User: A glutamate sits partway along a helix of my target, with leucines close by. The target is an Arm DNA-binding domain-containing protein from the Solemya velum gill symbiont, possibly just one domain of it, and the binder is an antibody Fv.

Target: MGSYPDGEGLYLQITKTGAKSWFYRYEVGGKGRKKGLGAYPTITLEKARTAAHECRLLRQQGLDPIDYAKQLEEKR

Starting binder: VH: QVQLQQSGAELVKPGASVKISCKASGVNLDLFLINWVKQRPGKGLEWIGQILMLIGNTNYNGKFKGKATLTADKSSSTAYMQLSSLSSEDSAVYFCARRGFPFFSDDEPYWGQGTSVTVSS VL: DIQMTQTTSSLSASLGDRVTISCRASQDIRGDLNWYQQKPDGTVKLLIYYGKDLASGVPSRFSGSGSGTDYSLTISNLEQEDIATYFCQQVGSRPWTFGGGTKLEIK

In silico complex, binder last:
């Protein structure tokens, strides 16, 4: 169990029960945040890398990936 | 679906400025990144820069800093690109294109129809 | 800046053929590559995003493959409407750069 890096903020998390999920880790004001990206294997490594790439682009634009996703849901 | 409509062709003199518009129609989601691309015959495609419609943040290709200025009017869902101090090398077709975030929003890139700018003396 | 190279600038093929258009990046782009089609009238549309994912409304005879620095667009069963110029673009590191294009003509 634990969190296993793929690089550039992407991690695979494995729980005590063996459940596997992807997350993107980043920092805002020195504090860590994690954006969940979905369960393995429904979300493949390749798709997880794509999701992490989009998170990095959002951050480069000054947007928080968690807040961005929330804004999308609220505008629906 | 989101559609991008660009302003019409421009014929301008060297040293002048031109402002090209790119209006998004359909669902207005303010969260779009609008990219601008230059295409000269035989010179390929060059990325000029991008603007986030919601807050007006810009990023430029360093090659186009000082040449292009990107702005946005989110109330009308319109992005603008101004080209200054025009010379013959600025004669090209200019595209706006939406950069999507397919994982987050199922939005895919989509291109406007292009705006021809001809600089002639 | 990442350089994108499409070695073949033009290509002739027959209706029904299978063609492959290549694109090489000067460094690893981790699959962050789009393919675009530009019709003779100048209109541009997305075909493939992130290396292999087919864009909405694009026929399944188009496919993308590759990884690292080497990518390909394959068009099977060529049709007349496939007359166009095809561009790759890396979207991993700014400035986002394009290949020089491959013009496809049908005999």

How should I read your answers?

Advisor: Every structure and binding outcome here is predicted, with nothing measured. H: and L: mark the binder's heavy and light chains, numbered sequentially rather than by an antibody scheme. Target residues, such as that glutamate, E54, have no prefix.

User: In CDR-H3, H:F103 rests on L37 and A51, and its backbone hydrogen-bonds to E54. Does H:F103R bind better or worse than the starting design?

Advisor: Worse, by prediction. The variant has no reliable pose, but a charged side chain probably suits this nonpolar patch poorly.

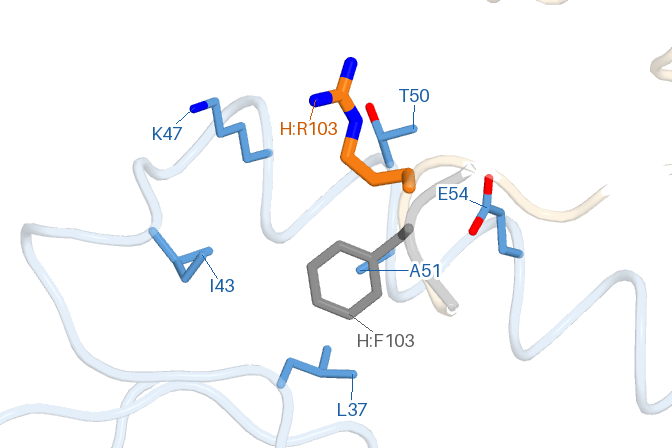
H:F103R near L37, A51 and E54, with the old side chain gray, the new one orange and target residues blue. Here and below, any dashes link polar atoms that lie close in one sampled model; some don't hold up in repeat predictions, and the text doesn't count them.

User: L:R30 in CDR-L1 forms salt bridges with D6 and E8, though it also lies near R49 and R56. How would L:R30I change engagement?

Advisor: It weakens predicted engagement, and no trustworthy pose emerges. Isoleucine cannot form those salt bridges, which may outweigh any relief from the nearby positive charges.

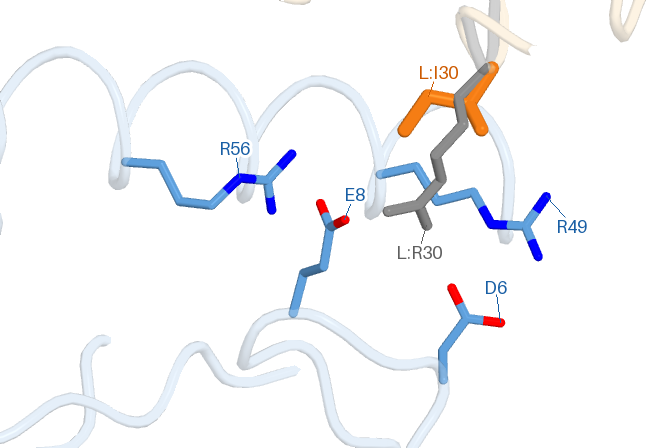
L:R30I laid onto the earlier pose, near D6, E8, R49 and R56.

User: H:L52 in CDR-H2 lies against L63. Does H:L52V retain less affinity?

Advisor: No, it is predicted to hold more, and becomes the working design. Valine still reaches L63, while elsewhere L:R30 moves away from R56, H:S105 leaves L72 and H:F104 loses its backbone bond to E54. The shorter side chain may seat the binder more comfortably, though the contacts give no clear reason.

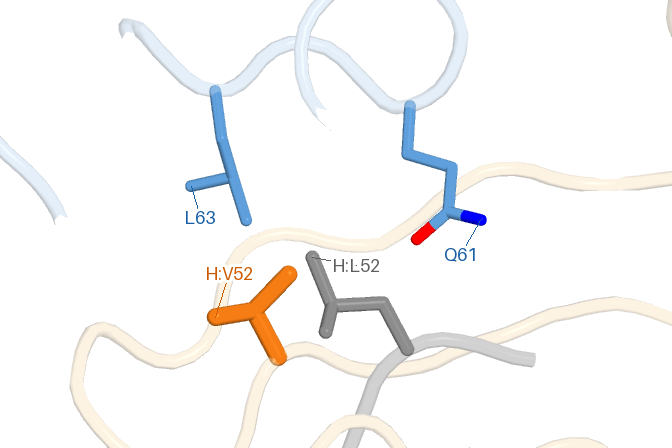
H:L52V beside Q61 and L63.

User: L:K52 in CDR-L2 now only grazes E46. If the binder carried L:K52D, would binding get stronger?

Advisor: No, predicted binding stays about the same, so lysine remains. Aspartate puts a like charge near E46, but L:D53 gains a salt bridge with K47 and the L:V91 backbone bonds to H53. These effects may cancel.

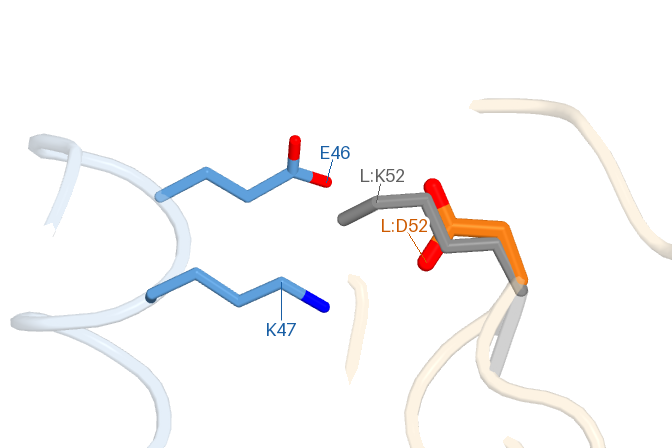
L:K52D near E46 and K47, with the old binder laid onto the new pose.

User: H:F101 in CDR-H3 covers E54, L57 and L58. After H:F101E, does binding go down?

Advisor: Yes, predicted binding falls steeply, with no dependable pose. A carboxylate would likely be unwelcome between two leucines and another glutamate.

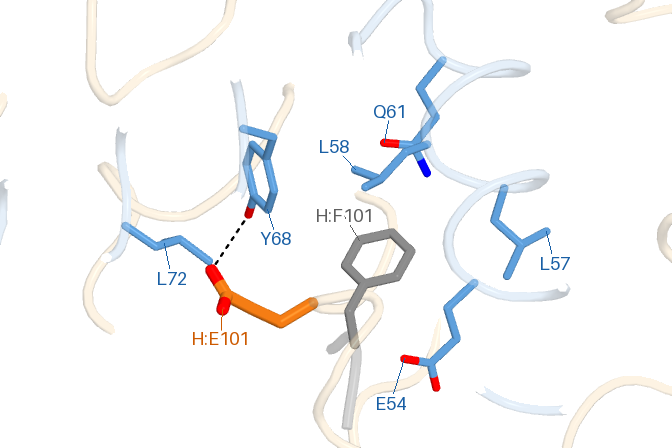
H:F101E near E54, L57 and L58.

User: Tell me whether H:F101H, at that same spot, binds better or worse than the working design.

Advisor: Far worse in the prediction. Histidine hydrogen-bonds to E54 and touches L58 and Y68, but gives up L57, and H:F103 loses its backbone bond to E54. A smaller, polar ring seems a poor substitute over the leucines.

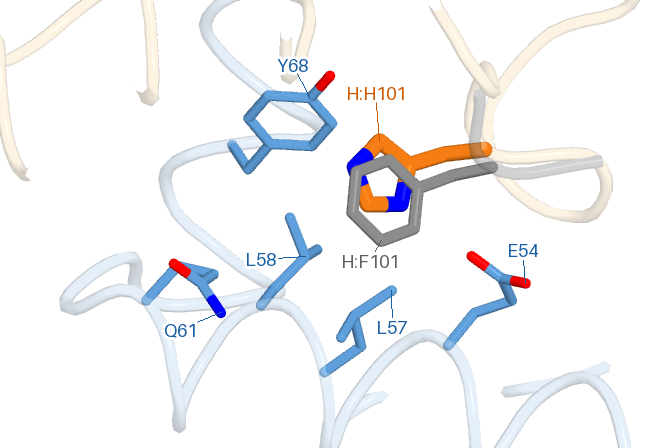
H:F101H among E54, L57, L58 and Y68.

User: H:L33 in CDR-H1 contacts Q61 and L63. What would H:L33E do to engagement?

Advisor: It strengthens modelled engagement and joins H:L52V in the working design. Glutamate stays against Q61, although H:Q50 loses its hydrogen bond there. H:I55 picks up L63, H:L31 reaches K75 and H:F104 reaches K35. A polar neighbor may suit the Q61 amide, and the added packing may help too.

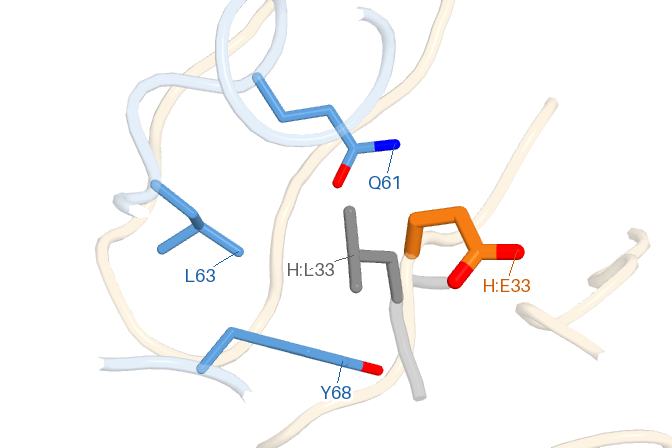
H:L33E near Q61, L63 and Y68.

User: H:P102 in CDR-H3 hardly contacts E54. Does H:P102M retain less affinity?

Advisor: Yes, less is predicted. Yet the methionine and H:F104 both gain backbone hydrogen bonds to E54, and H:L31 gains one to Y68. The contacts do not explain the loss; perhaps proline's rigidity holds the loop in shape.

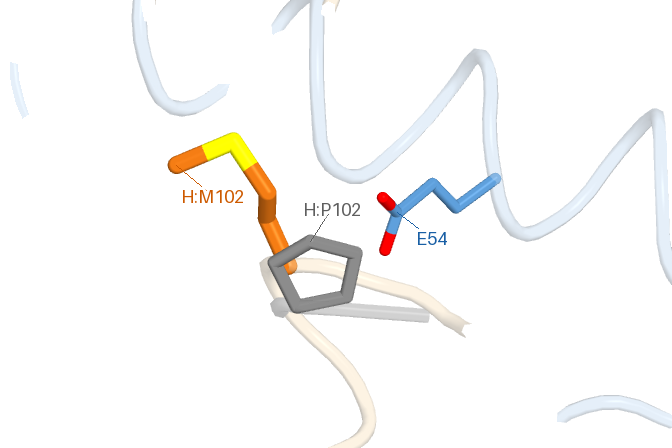
H:P102M beside E54.

User: Back to H:F103, on L37 and A51. Would H:F103L make binding stronger?

Advisor: No, it is expected to weaken. Leucine keeps A51 and the backbone bond to E54, but trades L37 for K47 and T50. Despite new polar contacts elsewhere, H:F101 loses L57 and H:F104 loses A69. Being nonpolar seems insufficient without the ring's reach and shape.

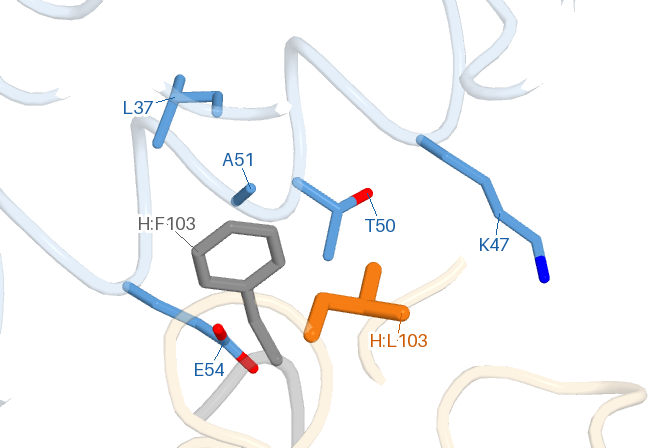
H:F103L among L37, K47, T50, A51 and E54.

User: Its neighbor H:F104 nestles among K35, E54, C55, L58, P65, Y68, A69 and L72. Does binding drop with H:F104I?

Advisor: Yes, sharply, according to the prediction. Isoleucine touches only A51, E54 and L58, with a backbone bond to E54, and H:F103 slips off L37. The smaller, branched side chain apparently cannot fill the pocket.

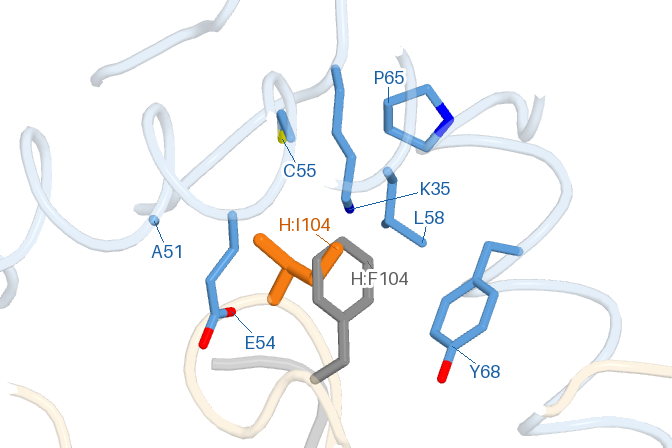
H:F104I near A51, E54, C55, L58, P65 and Y68.

User: Is H:F104Y, in that same pocket, better or worse?

Advisor: Its predicted binding is far worse, and it cannot be placed with confidence. Tyrosine adds only a hydroxyl, so the pocket may lack either room or a hydrogen-bond partner for it.

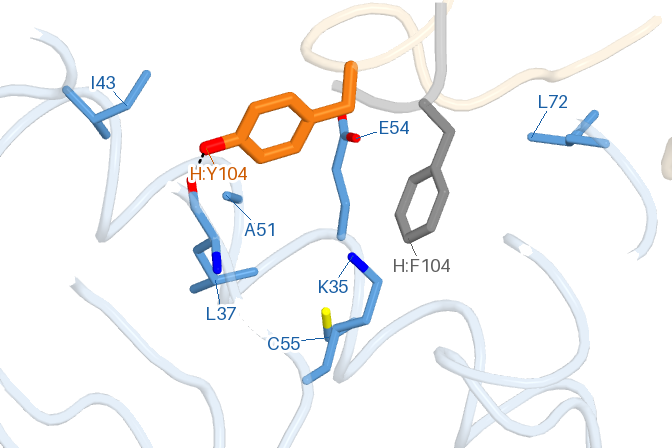
H:F104Y near K35, L37, E54 and C55.

User: How would H:F103D, replacing the ring on L37 and A51, change engagement?

Advisor: It greatly weakens computed engagement, leaving the pose uncertain. Aspartate probably loses the nonpolar packing while bringing a negative charge near E54.

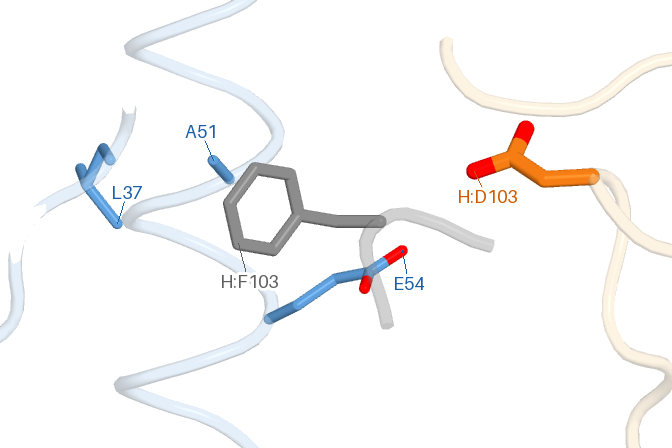
H:F103D laid onto the earlier pose, near L37, A51 and E54.

User: H:F101 now touches Y68 as well as E54, L57 and L58. Does H:F101Q retain less affinity?

Advisor: Yes, it is predicted to retain less. Glutamine lies against Y68 and hydrogen-bonds to it, but leaves the other three. As with the other polar replacements, poorer coverage of the leucines is the likely cost.

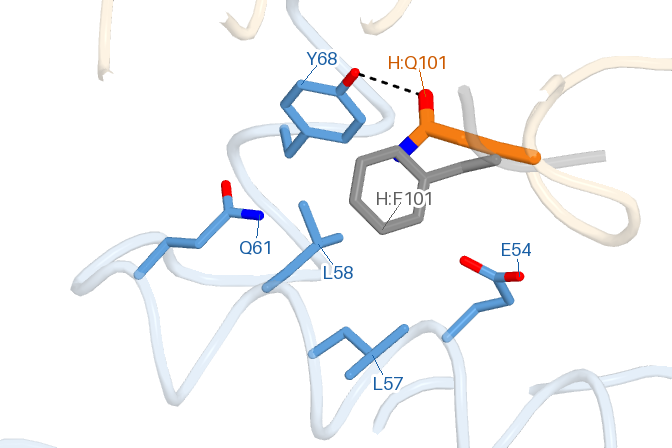
H:F101Q near E54, L57, L58 and Y68.

User: With H:P102Y, where proline just brushes E54, would binding get stronger?

Advisor: No, the model has it weakening greatly. The same backbone bonds appear as with methionine, while H:V52 loses L63 and H:F101 loses Y68. This again suggests that proline shapes the loop, with tyrosine's bulk perhaps adding strain.

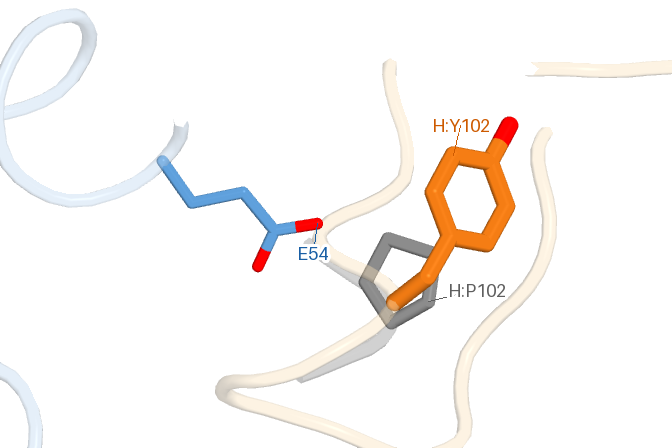
H:P102Y beside E54.

User: H:L31 in CDR-H1 leans on Y68, Q71, L72 and K75. Does H:L31E lower binding?

Advisor: Yes, predicted binding goes far down. Glutamate keeps Y68 and Q71 but loses L72 and forms no salt bridge with K75. This helix face seems to reward nonpolar packing.

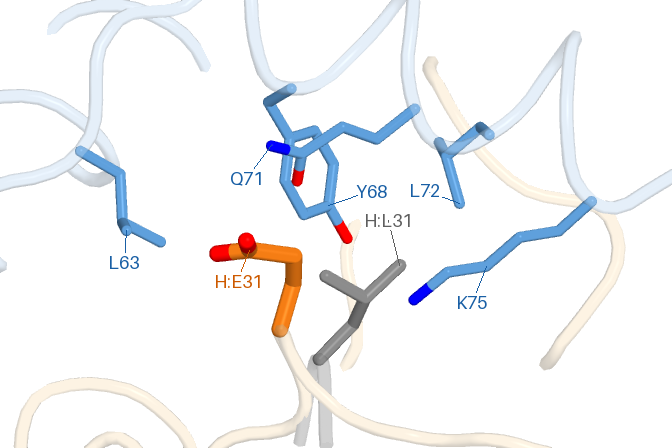
H:L31E near Y68, Q71, L72 and K75.

User: Does H:L31A leave binding to that face better or worse?

Advisor: Far worse, as modelled. Alanine reaches only Y68, which H:F101 no longer touches. Together with the glutamate variant, this suggests the position needs length as well as nonpolar character.

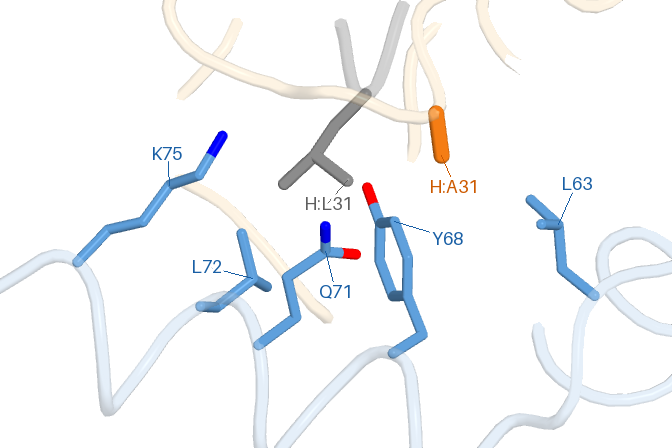
H:L31A near Y68, Q71, L72 and K75.

User: L:D32 in CDR-L1 sits against H53 and hydrogen-bonds to it. How would L:D32T change engagement?

Advisor: It strengthens predicted engagement, so the mutation is kept. Threonine stays against H53 without the hydrogen bond. Elsewhere, L:R94 bonds to Q60 and the H:L31 backbone to Y68, while H:F104 loses K35. A neutral side chain may be cheaper to bury, though the new bonds could also account for the gain.

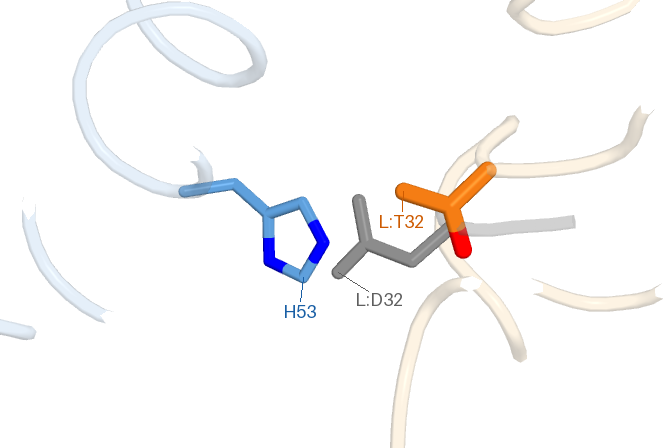
L:D32T beside H53.

User: Which design is best overall?

Advisor: The one carrying H:L52V/H:L33E/L:D32T. It is predicted to bind far better than the start, with a moderately confident interface.

Final binder: VH: QVQLQQSGAELVKPGASVKISCKASGVNLDLFEINWVKQRPGKGLEWIGQIVMLIGNTNYNGKFKGKATLTADKSSSTAYMQLSSLSSEDSAVYFCARRGFPFFSDDEPYWGQGTSVTVSS VL: DIQMTQTTSSLSASLGDRVTISCRASQDIRGTLNWYQQKPDGTVKLLIYYGKDLASGVPSRFSGSGSGTDYSLTISNLEQEDIATYFCQQVGSRPWTFGGGTKLEIK

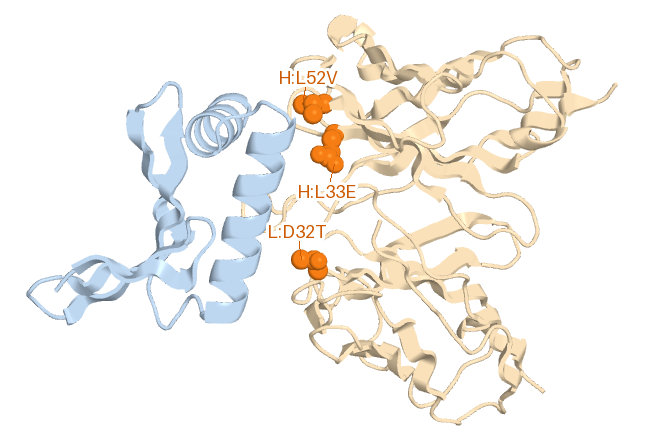
The final complex, with the target pale blue, the binder pale orange and the side chains that differ from the start as orange spheres.

User: What does this target want from a binder?

Advisor: The predictions favor three phenylalanines around E54: H:F101 over L57 and L58, H:F103 on L37 and A51, and H:F104 in the pocket lined by C55, L58, P65, Y68 and A69. They also favor proline at H:102, a sizable nonpolar side chain at H:31 against Y68 and L72, and arginine at L:30 facing E8.

The gains come around that core: a compact valine at H:52 by L63, a glutamate at H:33 that hydrogen-bonds to Q61 in the final model, and a neutral threonine at L:32 on H53. L:52 tolerates either charge.

The predictions argue against making the phenylalanines or H:L31 smaller, polar or charged, even by one hydroxyl at H:104. They also warn against trading packing or loop rigidity for extra hydrogen bonds, which several variants gain while their predicted binding falls.